Design review of an antibody Fv against a Sphingomonadales PaaI family thioesterase

Target thioesterase: MALTPYAQALGIEIDHDEAGEPVLRVDYSNRVAGRPGFLHGGAMSGLMEMAGFAALQAELTRRGESMRLKPVNIQVEFMRGGTEQVTFAKGSVTRAGRRVALVNAEAWQDDRSKPIALAQIKVLLIPAE

Starting Fv: VH: EVQLVESGGGLVQPGGSLRLSCAASGFTSGYPRYHWVRQAPGKGLEWVGLIRLDQGDIIYDPKFQDRATISADNSKNTAYLQMNSLRAEDTAVYYCARRYTLLTEYWGQGTLVTVSS VL: DIQMTQSPSSLSASVGDRVTITCRASRDIFKNLNWYQQKPGKAPKVLIYYANRLGEGVPSRFSGSGSGTDYTLTISSLQPEDFATYYCLQEQKHRWTFGQGTKVEIK

A model of the two together, with the target as the first chain:
């Protein structure tokens, strides 16, 4: 999956876990800063959206499907303040139908069992032609 | 088996050039990001630069900017370091390094370049 | 540019000792710090990512800590295979800066 210019401007990168599933990463910098000492909530939300798309693209690729993804809705729950350090995010596809996919995402810093935010994302699946 | 192998080292005369290769195998996921690092005999590690294939950019340490060129060939899973105007102080073992997952990073065993008349 | 100062430059220790190596950045690097081990004639191996995250397959006697400008590598009980040179590395904005290294020798 290619990153958008906006994601690149924030310093968002795609890595993978040991199972080969995409995990997005962003290092802390002034480009993602919110209040002093904290990660911006918008940067956190954008990171999770991209993580959701990466997970969905990986799932569609495994199915041999080529789809354009159009976001419909993203709902974010901010659990804890992000601090001045690296942030990770990973998506998981809960449903991928013919026209609509439902994807969850979580963001974490030090401890994945204590995510700093959660997201639920609805995506339209449009055949690529 | 995940592996990086550097090649292209050897003896070079002052003022000459070198072209090193870093051949990657066994990487099954992720976008390639290759670092070049060198180490003069008995000295510490010195970063030369980076190529990121996911971003399409190349970043150099300023001390090498004028005479180093980093490139890659995706079809061969290989990164390259070209250096020109070599001097005796460029004698070093040259390594490539690539991160594979969040907490794994691979280095080759290095290739020795000796700059001597 | 960010400068990394590593301390001490060398130390002597016995098997079983607790060893501490420090690294100071010239400005805040927001935990973008890795630790490496290098044995003579070998490539460096990464031990610690992001100041405190143990790399794959690295023994648990190695640990990292720190934030801001000050970072520490600790070996809780030194083993014979741990006699090596250790480097810190900062990685902000994808640029790498290594510390000068710390040689750990047999006492």
């Amino acid at each position: 999956m290619a990153l958008t210019p906006y994601a690149q401007a924030l310093g968002i990168e795609i890595d993978h876990d040991e199972a080969g599933e995409p995990v997005l990463r962003v290092d802390y910098s002034n480009r993602v800063a919110g209040r002093p000492g904290f990660l911006h909530g918008g940067a956190m939300s954008g990171l999770m959206e991209m993580a959701g798309f990466a997970a969905l693209q990986a799932e569609l690729t495994r199915r041999g499907e080529s789809m354009r993804l159009k976001p419909v809705n993203i709902q974010v729950e901010f659990m804890r303040g992000g601090t001045e350090q690296v942030t990770f995010a990973k998506g998981s596809v809960t449903r991928a139908g013919r026209r609509v996919a439902l994807v969850n995402a979580e963001a974490w810093q030090d401890d994945r069992s204590k995510p700093i935010a959660l997201a639920q994302i609805k995506v339209l699946l449009i055949p690529a032609e | 088996e995940v592996q990086l192998v550097e090649s292209g080292g050897g003896l070079v005369q002052p003022g000459g050039s070198l072209r090193l290769s870093c051949a990657a195998s066994g990487f099954t996921s992720g976008y390639p990001r290759y670092h070049w690092v060198r180490q003069a005999p008995g000295k510490g590690l010195e970063w030369v630069g980076l190529i990121r294939l996911d971003q399409g950019d190349i970043i150099y340490d300023p001390k090498f900017q004028d005479r180093a060129t980093i490139s890659a060939d995706n079809s061969k899973n290989t990164a390259y370091l070209q250096m020109n105007s070599l001097r005796a102080e460029d004698t070093a073992v040259y390594y490539c390094a690539r991160r594979y997952t969040l907490l794994t990073e691979y280095w080759g065993q290095g290739t020795l370049v000796t700059v001597s008349s | 540019d960010i400068q990394m100062t590593q301390s001490p430059s060398s130390l002597s220790a016995s098997v079983g000792d607790r060893v501490t190596i420090t690294c100071r950045a010239s400005r805040d690097i927001f935990k973008n710090l890795n630790w490496y081990q290098q044995k003579p004639g070998k490539a460096p191996k990464v031990l610690i990512y992001y100041a405190n995250r143990l790399g794959e397959g690295v023994p648990s006697r190695f640990s990292g800590s720190g934030s801001g400008t000050d970072y520490t590598l600790t070996i809780s009980s030194l083993q014979p295979e741990d006699f090596a040179t250790y480097y810190c590395l900062q990685e902000q904005k994808h640029r790498w800066t290594f510390g000068q290294g710390t040689k750990v020798e047999i006492k």

The site is a surface of strands and adjoining loops. The heavy chain mainly faces the acidic stretch from target Glu13 to Glu18, while the light chain reaches target Tyr28, Glu84 to Phe88, Gln109 and Asp110. Numbering is sequential along each chain, with no antibody scheme. Nothing here is measured: all structures and effects on binding are a model's predictions. Each step is compared with the best design so far, called the template.

Step 1. The swaps are heavy-chain p.Arg33Tyr and p.Leu53Pro. Arg33, in CDR-H1, forms salt bridges with target Glu13 and Asp15 and a hydrogen bond to the Ile14 backbone; Leu53, in CDR-H2, has no stable contact. The variant is predicted to lose much affinity and is dropped. The model cannot place it reliably on the target. Lost charge pairing or a loop distorted by proline could be responsible.

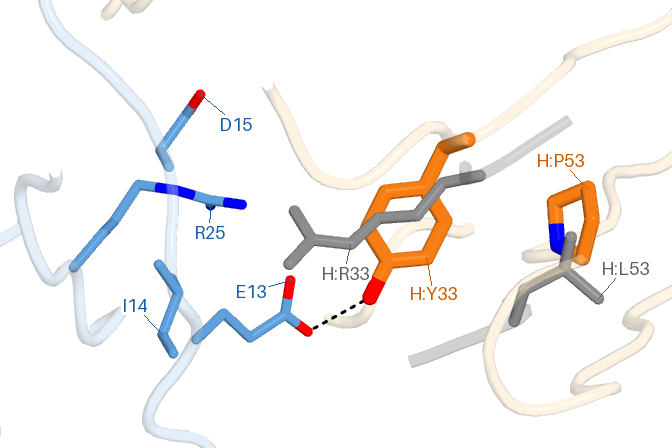
Heavy-chain p.Arg33Tyr and p.Leu53Pro, with old side chains gray, new ones orange, and target Glu13, Ile14, Asp15 and Arg25 blue. Only one of the repeated predictions is pictured each time, with dashes for its possible hydrogen bonds; a bond that most other predictions lack is treated as absent in the text.

Step 2. Heavy-chain p.Leu102Trp accompanies light-chain p.Arg53Ser. Leu102, in CDR-H3, rests against target Asp15, Val23 and Phe88; Arg53, in CDR-L2, touches target Phe88, bonds to the Gln109 backbone and pairs with Asp110. The predicted binding outlook is negative, so the template stands. Trp102 keeps a backbone bond to target His16 and meets Phe88 and Trp108, while Ser53 only grazes Asp110. Serine's short reach may be the cost, though tryptophan's bulk could contribute.

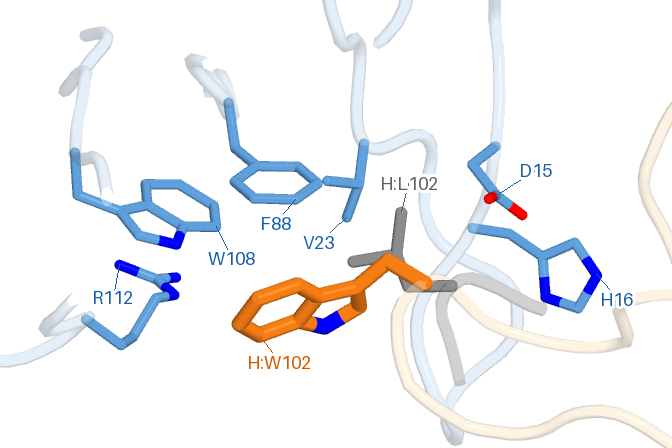
Heavy-chain p.Leu102Trp with target Asp15, His16, Val23, Phe88 and Trp108.

Step 3. Heavy-chain p.Arg99Gln and p.Thr101Val both fall in CDR-H3. Arg99 lies near the similarly charged target Arg25, and Thr101 touches target Asp17. Under these swaps, the interface is expected to become much weaker, and neither is kept. The pose shifts: Gln99 has no stable partner, Val101 meets target Asp15 and Arg25, and hydrogen bonds to the target backbone at Ile14 and His16 disappear. Those losses plausibly outweigh any relief of repulsion.

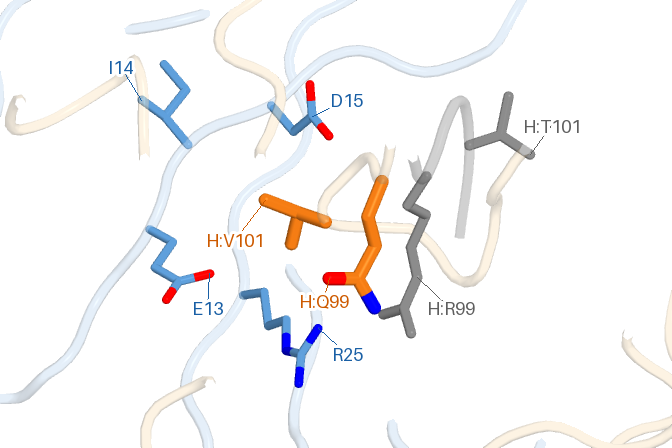
Heavy-chain p.Arg99Gln and p.Thr101Val with target Glu13, Ile14, Asp15 and Arg25, the old binder overlaid on the new pose.

Step 4. The swaps are light-chain p.Arg53Lys and p.Glu91Asp. Arg53 engages target Phe88, Gln109 and Asp110, while Glu91, in CDR-L3, brushes target Asp27. For binding, the pair is predicted to be beneficial, and it enters the template. Lys53 preserves arginine's contacts, and Asp91 has no lasting partner. The benefit may be indirect, since heavy-chain Tyr31 now touches target Ile14 and light-chain Tyr50 bonds to target Asp27.

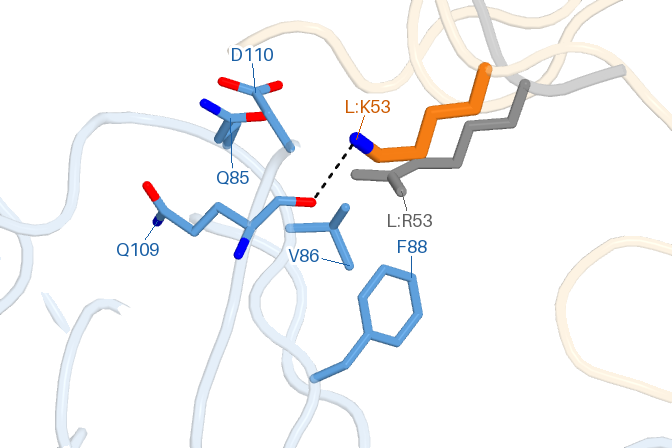
Light-chain p.Arg53Lys with target Phe88, Gln109 and Asp110.

Step 5. Light-chain p.Lys31Arg comes with light-chain p.Tyr50Asp. Lys31, in CDR-L1, skims target Glu84 and Gln85; Tyr50, in CDR-L2, hydrogen-bonds to target Arg25 and Asp27 and covers Val86 and Phe88. The variant shows greatly reduced binding in the model and is set aside. No reliable pose emerges. A plausible cause is that aspartate removes packing and brings negative charge to an acidic surface, but its effect is not isolated.

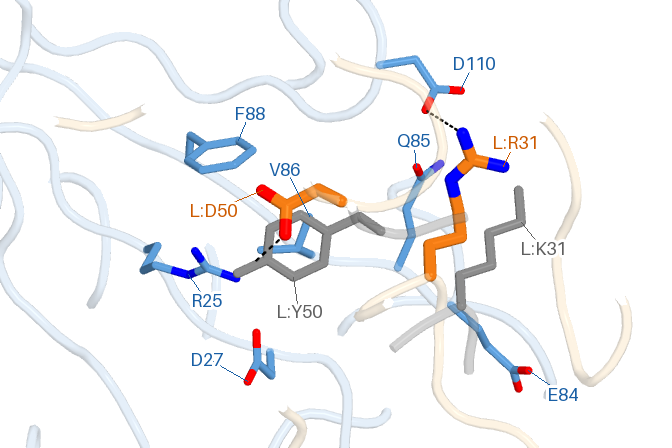
Light-chain p.Lys31Arg and p.Tyr50Asp with target Arg25, Asp27, Glu84, Gln85, Val86 and Phe88.

Step 6. The swaps are light-chain p.Phe30Tyr and p.Gln92Tyr. Phe30, in CDR-L1, lies against target Tyr28 and Glu84; Gln92, in CDR-L3, has no consistent contact. The variant is predicted to gain affinity and becomes the template. Tyr30 keeps that packing and adds a backbone bond with target Val86, while Tyr92 rests on target Asp27 and bonds to the Tyr28 backbone. Engaging an idle position may help offset losses elsewhere, including the salt bridge from light-chain Lys53 to target Asp110.

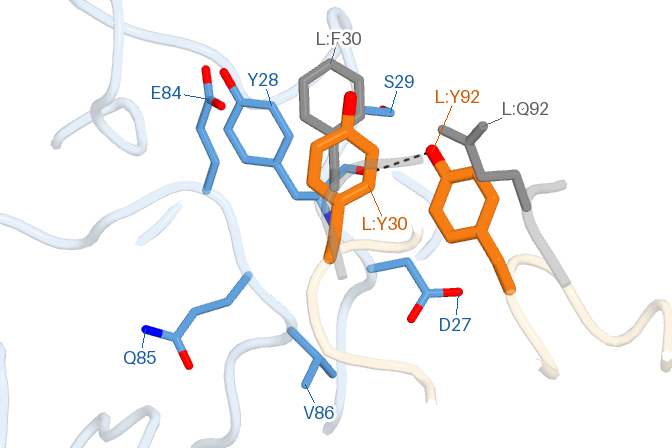
Light-chain p.Phe30Tyr and p.Gln92Tyr with target Asp27, Tyr28, Glu84 and Val86.

Step 7. Heavy-chain p.Arg33Tyr is paired with light-chain p.Asn32Gln. Arg33 bridges target Glu13 and Asp15, and Asn32, in CDR-L1, hydrogen-bonds to target Asp27. The computed binding outlook is strongly negative, and the template stays. Gln32 retains its bond, but Tyr33 offers only a hydrogen bond to target Glu13. This points to the missing positive charge as the likelier cause.

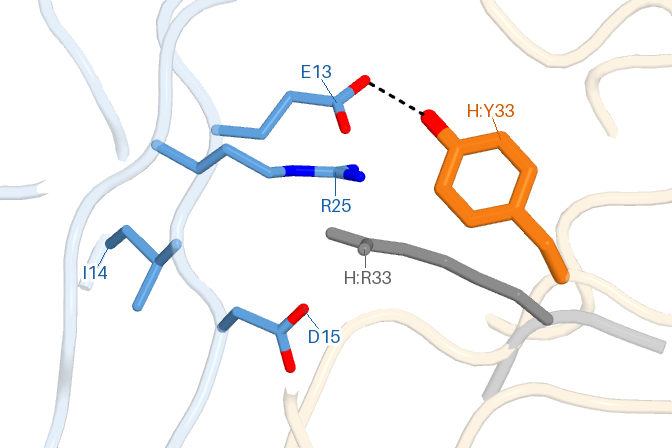
Heavy-chain p.Arg33Tyr with target Glu13, Ile14, Asp15 and Arg25.

Step 8. Heavy-chain p.Gly30Ser joins light-chain p.Tyr30Leu. The glycine, in CDR-H1, bonds through its backbone to target His16; the tyrosine contacts target Tyr28, Glu84 and Val86. The modelled interface becomes much weaker, and both swaps are discarded. Serine makes no stable contact, leucine only brushes target Tyr28 and Ser29, and light-chain Tyr92 loses its packing against target Asp27. Both the flat aromatic ring and glycine's backbone freedom may matter.

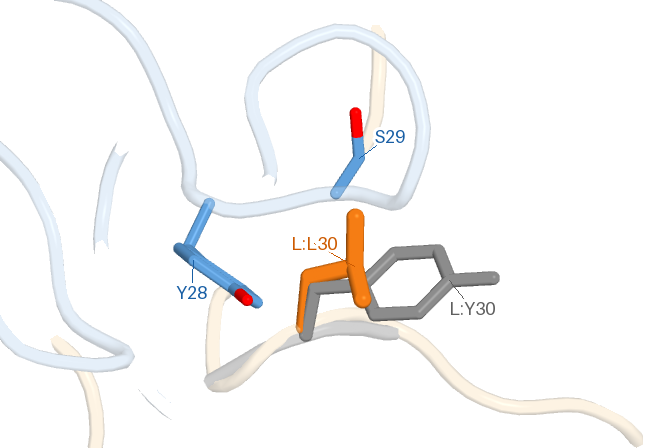
Light-chain p.Tyr30Leu with target Tyr28 and Ser29, the old binder overlaid on the new pose.

Step 9. The swaps are heavy-chain p.Tyr100Trp and light-chain p.Asn52Arg. Tyr100, in CDR-H3, meets target His16 through packing and a backbone hydrogen bond; Asn52, in CDR-L2, bonds to target Asp110. For binding, the pair is predicted to be detrimental and is not kept. Trp100 retains the packing without the bond, Arg52 forms a salt bridge with target Asp110, and heavy-chain Asp54 approaches target Glu13. The lost bond and new repulsion may outweigh the added bridge.

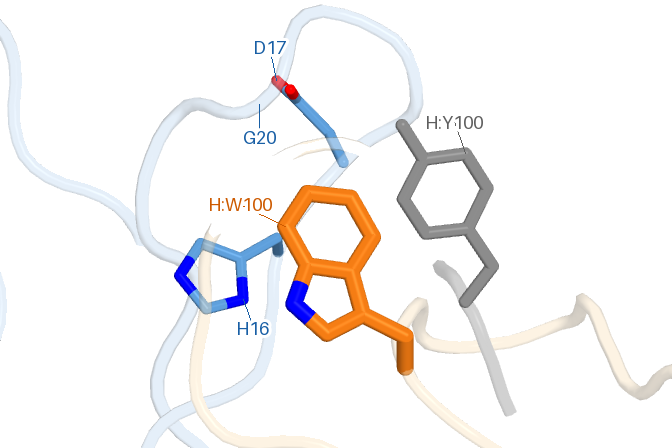
Heavy-chain p.Tyr100Trp with target His16, Asp17 and Gly20.

Step 10. Heavy-chain p.Thr101Ala accompanies light-chain p.Tyr50Arg. Thr101 lies along target His16 to Glu18, bonding to Glu18; Tyr50 contacts target Arg25, Val86 and Phe88. The variant shows improved predicted binding and becomes the template. Ala101 nestles against target Asp15, His16 and Val23, pairing backbones with His16. Arg50 still covers target Val86 and Phe88 and reaches the Gln109 backbone, while heavy-chain Thr28 and Tyr106 gain bonds to target Glu18. Alanine's small size may let the loop seat closer, though either swap could supply the gain.

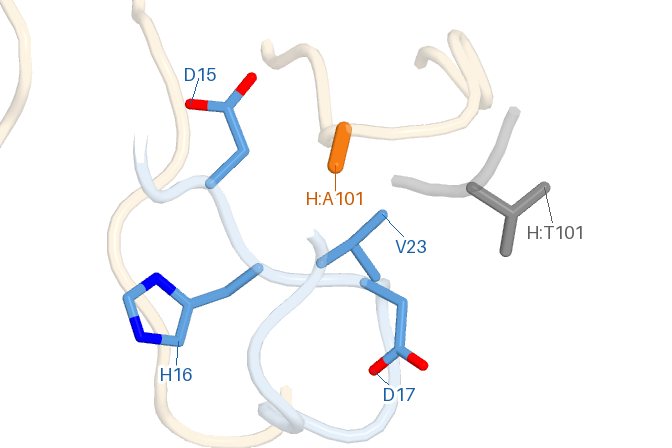
Heavy-chain p.Thr101Ala with target Asp15, His16, Asp17 and Val23, the old binder overlaid on the new pose.

Step 11. Heavy-chain p.Ser29Val and p.Tyr31Phe alter CDR-H1. Ser29 grazes target Ala19 and Gly20, and Tyr31 rests on target His16. The variant is expected to keep about the same affinity, leaving the template unchanged. Val29 packs more fully and Phe31 retains the ring contact, suggesting that the hydroxyl is dispensable. Lost bonds to the target backbone at Glu18 and Gln109 may cancel the extra packing.

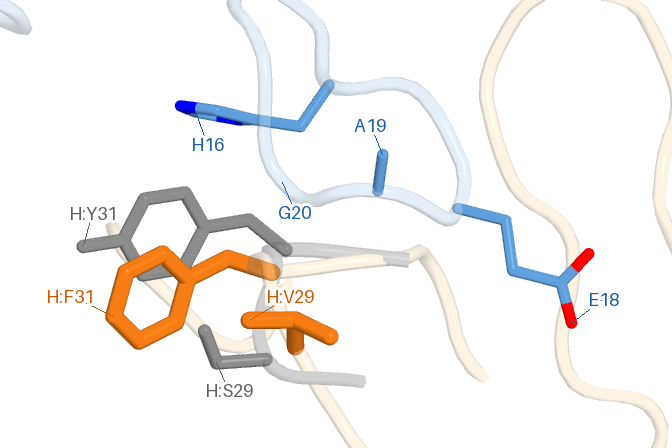
Heavy-chain p.Ser29Val and p.Tyr31Phe with target His16, Glu18, Ala19 and Gly20.

Step 12. The swaps are heavy-chain p.Ala101Ser and light-chain p.Tyr30Phe. Ala101 sits against target Asp15, His16 and Val23, and Tyr30 against target Tyr28 and Glu84. The predicted binding outlook is negative, so the template holds. Phe30 packs as tyrosine does, but Ser101 hardly reaches target His16, and heavy-chain Arg52 releases target Ile14 and Asp15. The likelier explanation is that a polar hydroxyl fits poorly where alanine's methyl sits.

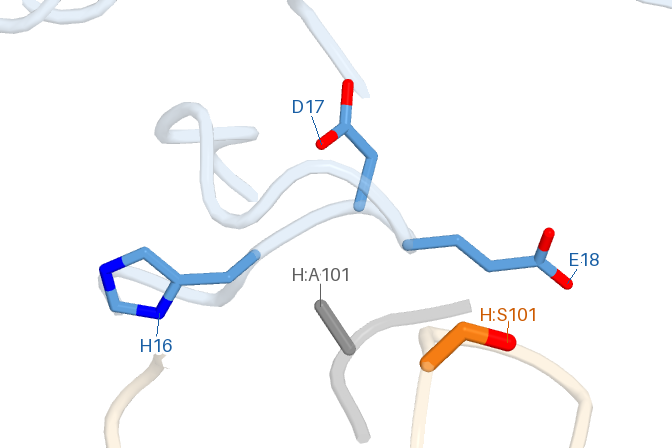
Heavy-chain p.Ala101Ser with target His16, Asp17 and Glu18, the old binder overlaid on the new pose.

Step 13. Heavy-chain p.Ser29Trp comes with heavy-chain p.Arg52Phe. Ser29 skims target Ala19 and Gly20; Arg52, in CDR-H2, pairs with target Asp15 and bonds to the Ile14 backbone. Under these swaps, the interface is predicted to weaken, and neither is retained. Trp29 lies against target His16 and Gly20, Phe52 finds no stable partner, and heavy-chain Arg33 also loses its bridge to target Asp15. Added packing apparently cannot repay leaving that carboxylate unpaired.

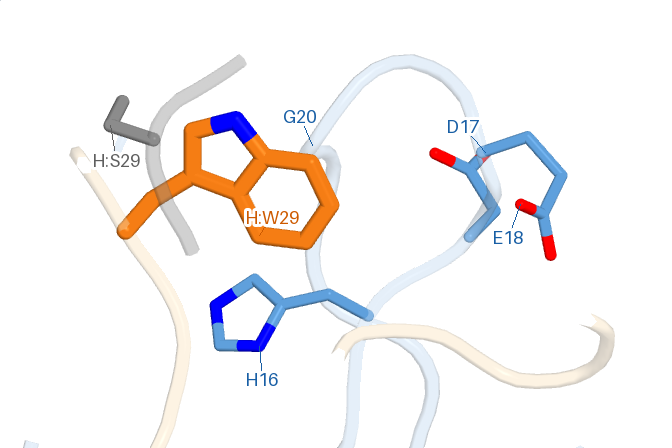
Heavy-chain p.Ser29Trp with target His16, Asp17, Glu18 and Gly20.

Step 14. Heavy-chain p.Leu102Arg joins light-chain p.His94Tyr. Leu102 touches target Phe88; His94, in CDR-L3, bonds to target Glu13 and lies against it and Arg25. For binding, the pair is computed to be highly detrimental and is dropped. Arg102 still meets target Phe88 and Tyr94 still bonds to Glu13, but heavy-chain Arg52 loses target Ile14 and Asp15, and heavy-chain Ala101 loses packing with target His16. Charge in a hydrophobic spot, or the larger ring, may unsettle neighbouring loops.

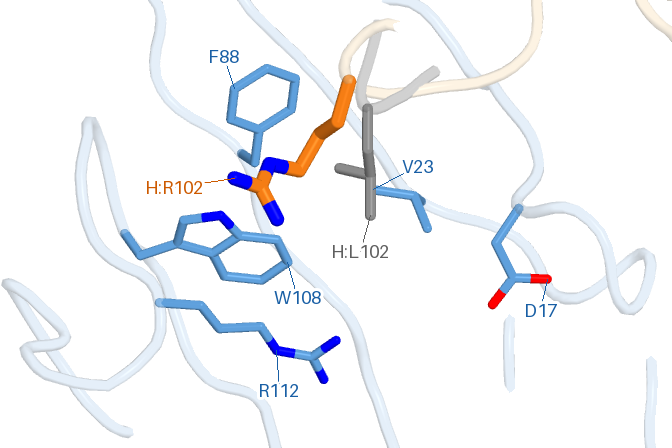
Heavy-chain p.Leu102Arg with target Val23, Phe88, Trp108 and Arg112.

Step 15. The swaps are heavy-chain p.Tyr106Arg and light-chain p.Arg50Lys. Tyr106, in CDR-H3, bonds to target Glu18; Arg50 contacts target Val86, Phe88 and Gln109. The variant shows reduced binding in the model, and the template stays. Arg106 has no lasting contact, while Lys50 keeps only target Val86 and sits near the positive Arg25. Lost hydrogen bonds and charge repulsion could both contribute.

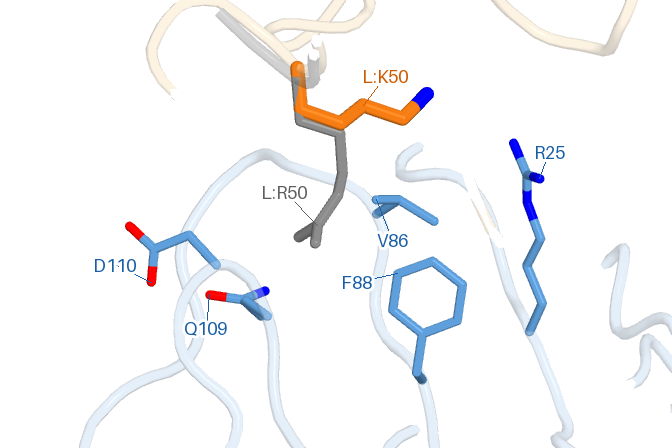
Light-chain p.Arg50Lys with target Arg25, Val86, Phe88 and Gln109.

Step 16. Heavy-chain p.Ser29Tyr is combined with heavy-chain p.Arg33Tyr. Ser29 lightly touches target Ala19 and Gly20, and Arg33 bridges target Glu13 and Asp15. The variant is predicted to lose much affinity and is set aside. Tyr29 rests on target His16 and Gly20, Tyr33 manages only a hydrogen bond to Glu13, and heavy-chain Arg52 loses its bridge to target Asp15. The same large loss with different companion swaps strongly implicates removal of Arg33.

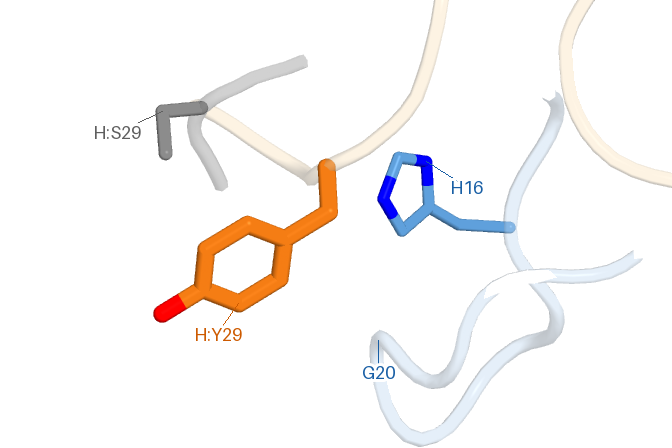
Heavy-chain p.Ser29Tyr with target His16 and Gly20, the old binder overlaid on the new pose.

Step 17. Heavy-chain p.Tyr100Phe accompanies light-chain p.Arg50Lys. Tyr100 lies against target Asp17 and Glu18; Arg50 covers target Val86 and Phe88 and bonds to the Gln109 backbone. The predicted binding outlook is roughly neutral, and the template stands. Phe100 keeps its packing, Lys50 keeps the bond without the packing, and heavy-chain Leu102 gains contact with target Trp108. Lysine thus seems tolerable here, suggesting that the loss in step 15 owes more to replacing heavy-chain Tyr106.

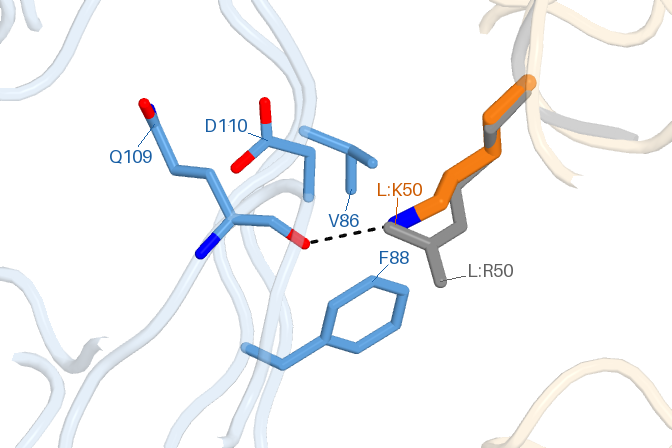
Light-chain p.Arg50Lys with target Val86, Phe88, Gln109 and Asp110.

The best design is the template from step 10, which has a confidently modelled interface and is predicted to bind far better than the start. It carries heavy-chain p.Thr101Ala and light-chain p.Phe30Tyr, p.Tyr50Arg, p.Arg53Lys, p.Glu91Asp and p.Gln92Tyr.

Final Fv: VH: EVQLVESGGGLVQPGGSLRLSCAASGFTSGYPRYHWVRQAPGKGLEWVGLIRLDQGDIIYDPKFQDRATISADNSKNTAYLQMNSLRAEDTAVYYCARRYALLTEYWGQGTLVTVSS VL: DIQMTQSPSSLSASVGDRVTITCRASRDIYKNLNWYQQKPGKAPKVLIYRANKLGEGVPSRFSGSGSGTDYTLTISSLQPEDFATYYCLQDYKHRWTFGQGTKVEIK

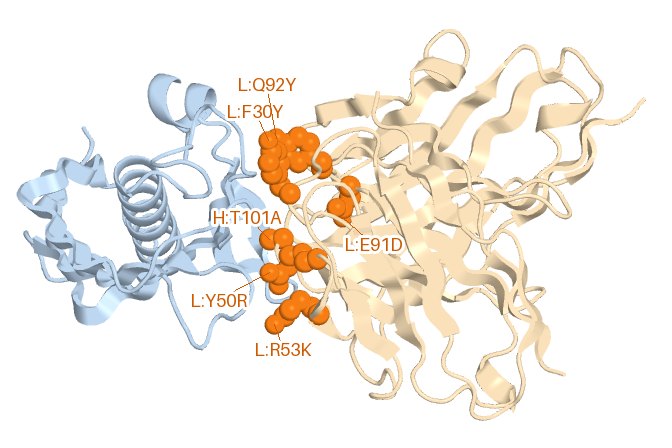
The whole final complex, with the target pale blue, the binder pale orange and side chains that differ from the start as orange spheres.

Because the swaps come in pairs, preferences at single positions remain inferences. On the heavy chain, the predictions favor arginines at 33 and 52 facing target Glu13 and Asp15, with the firmest evidence for Arg33. In CDR-H3 they favor a small nonpolar alanine at 101 beside target His16, leucine at 102 against target Phe88, and tyrosine at 106 bonding to target Glu18. Either tyrosine or phenylalanine appears to serve at heavy-chain 31 and 100.

On the light chain, the predictions favor an aromatic ring at 30 against target Tyr28 and Glu84, tyrosine at 92 over target Asp27, and retaining histidine at 94 beside target Glu13. Long, positive side chains suit light-chain 50 and 53, where they reach the target backbone at Gln109 and Asp110.

The predictions argue against aspartate at light-chain 50, serine at light-chain 53 and leucine at light-chain 30. On the heavy chain they disfavor valine or serine at 101 and tryptophan or arginine at 102, and extra bulk at 29 brings no evident gain. Above all, they disfavor trading the salt bridges to target Glu13 and Asp15 for aromatic side chains.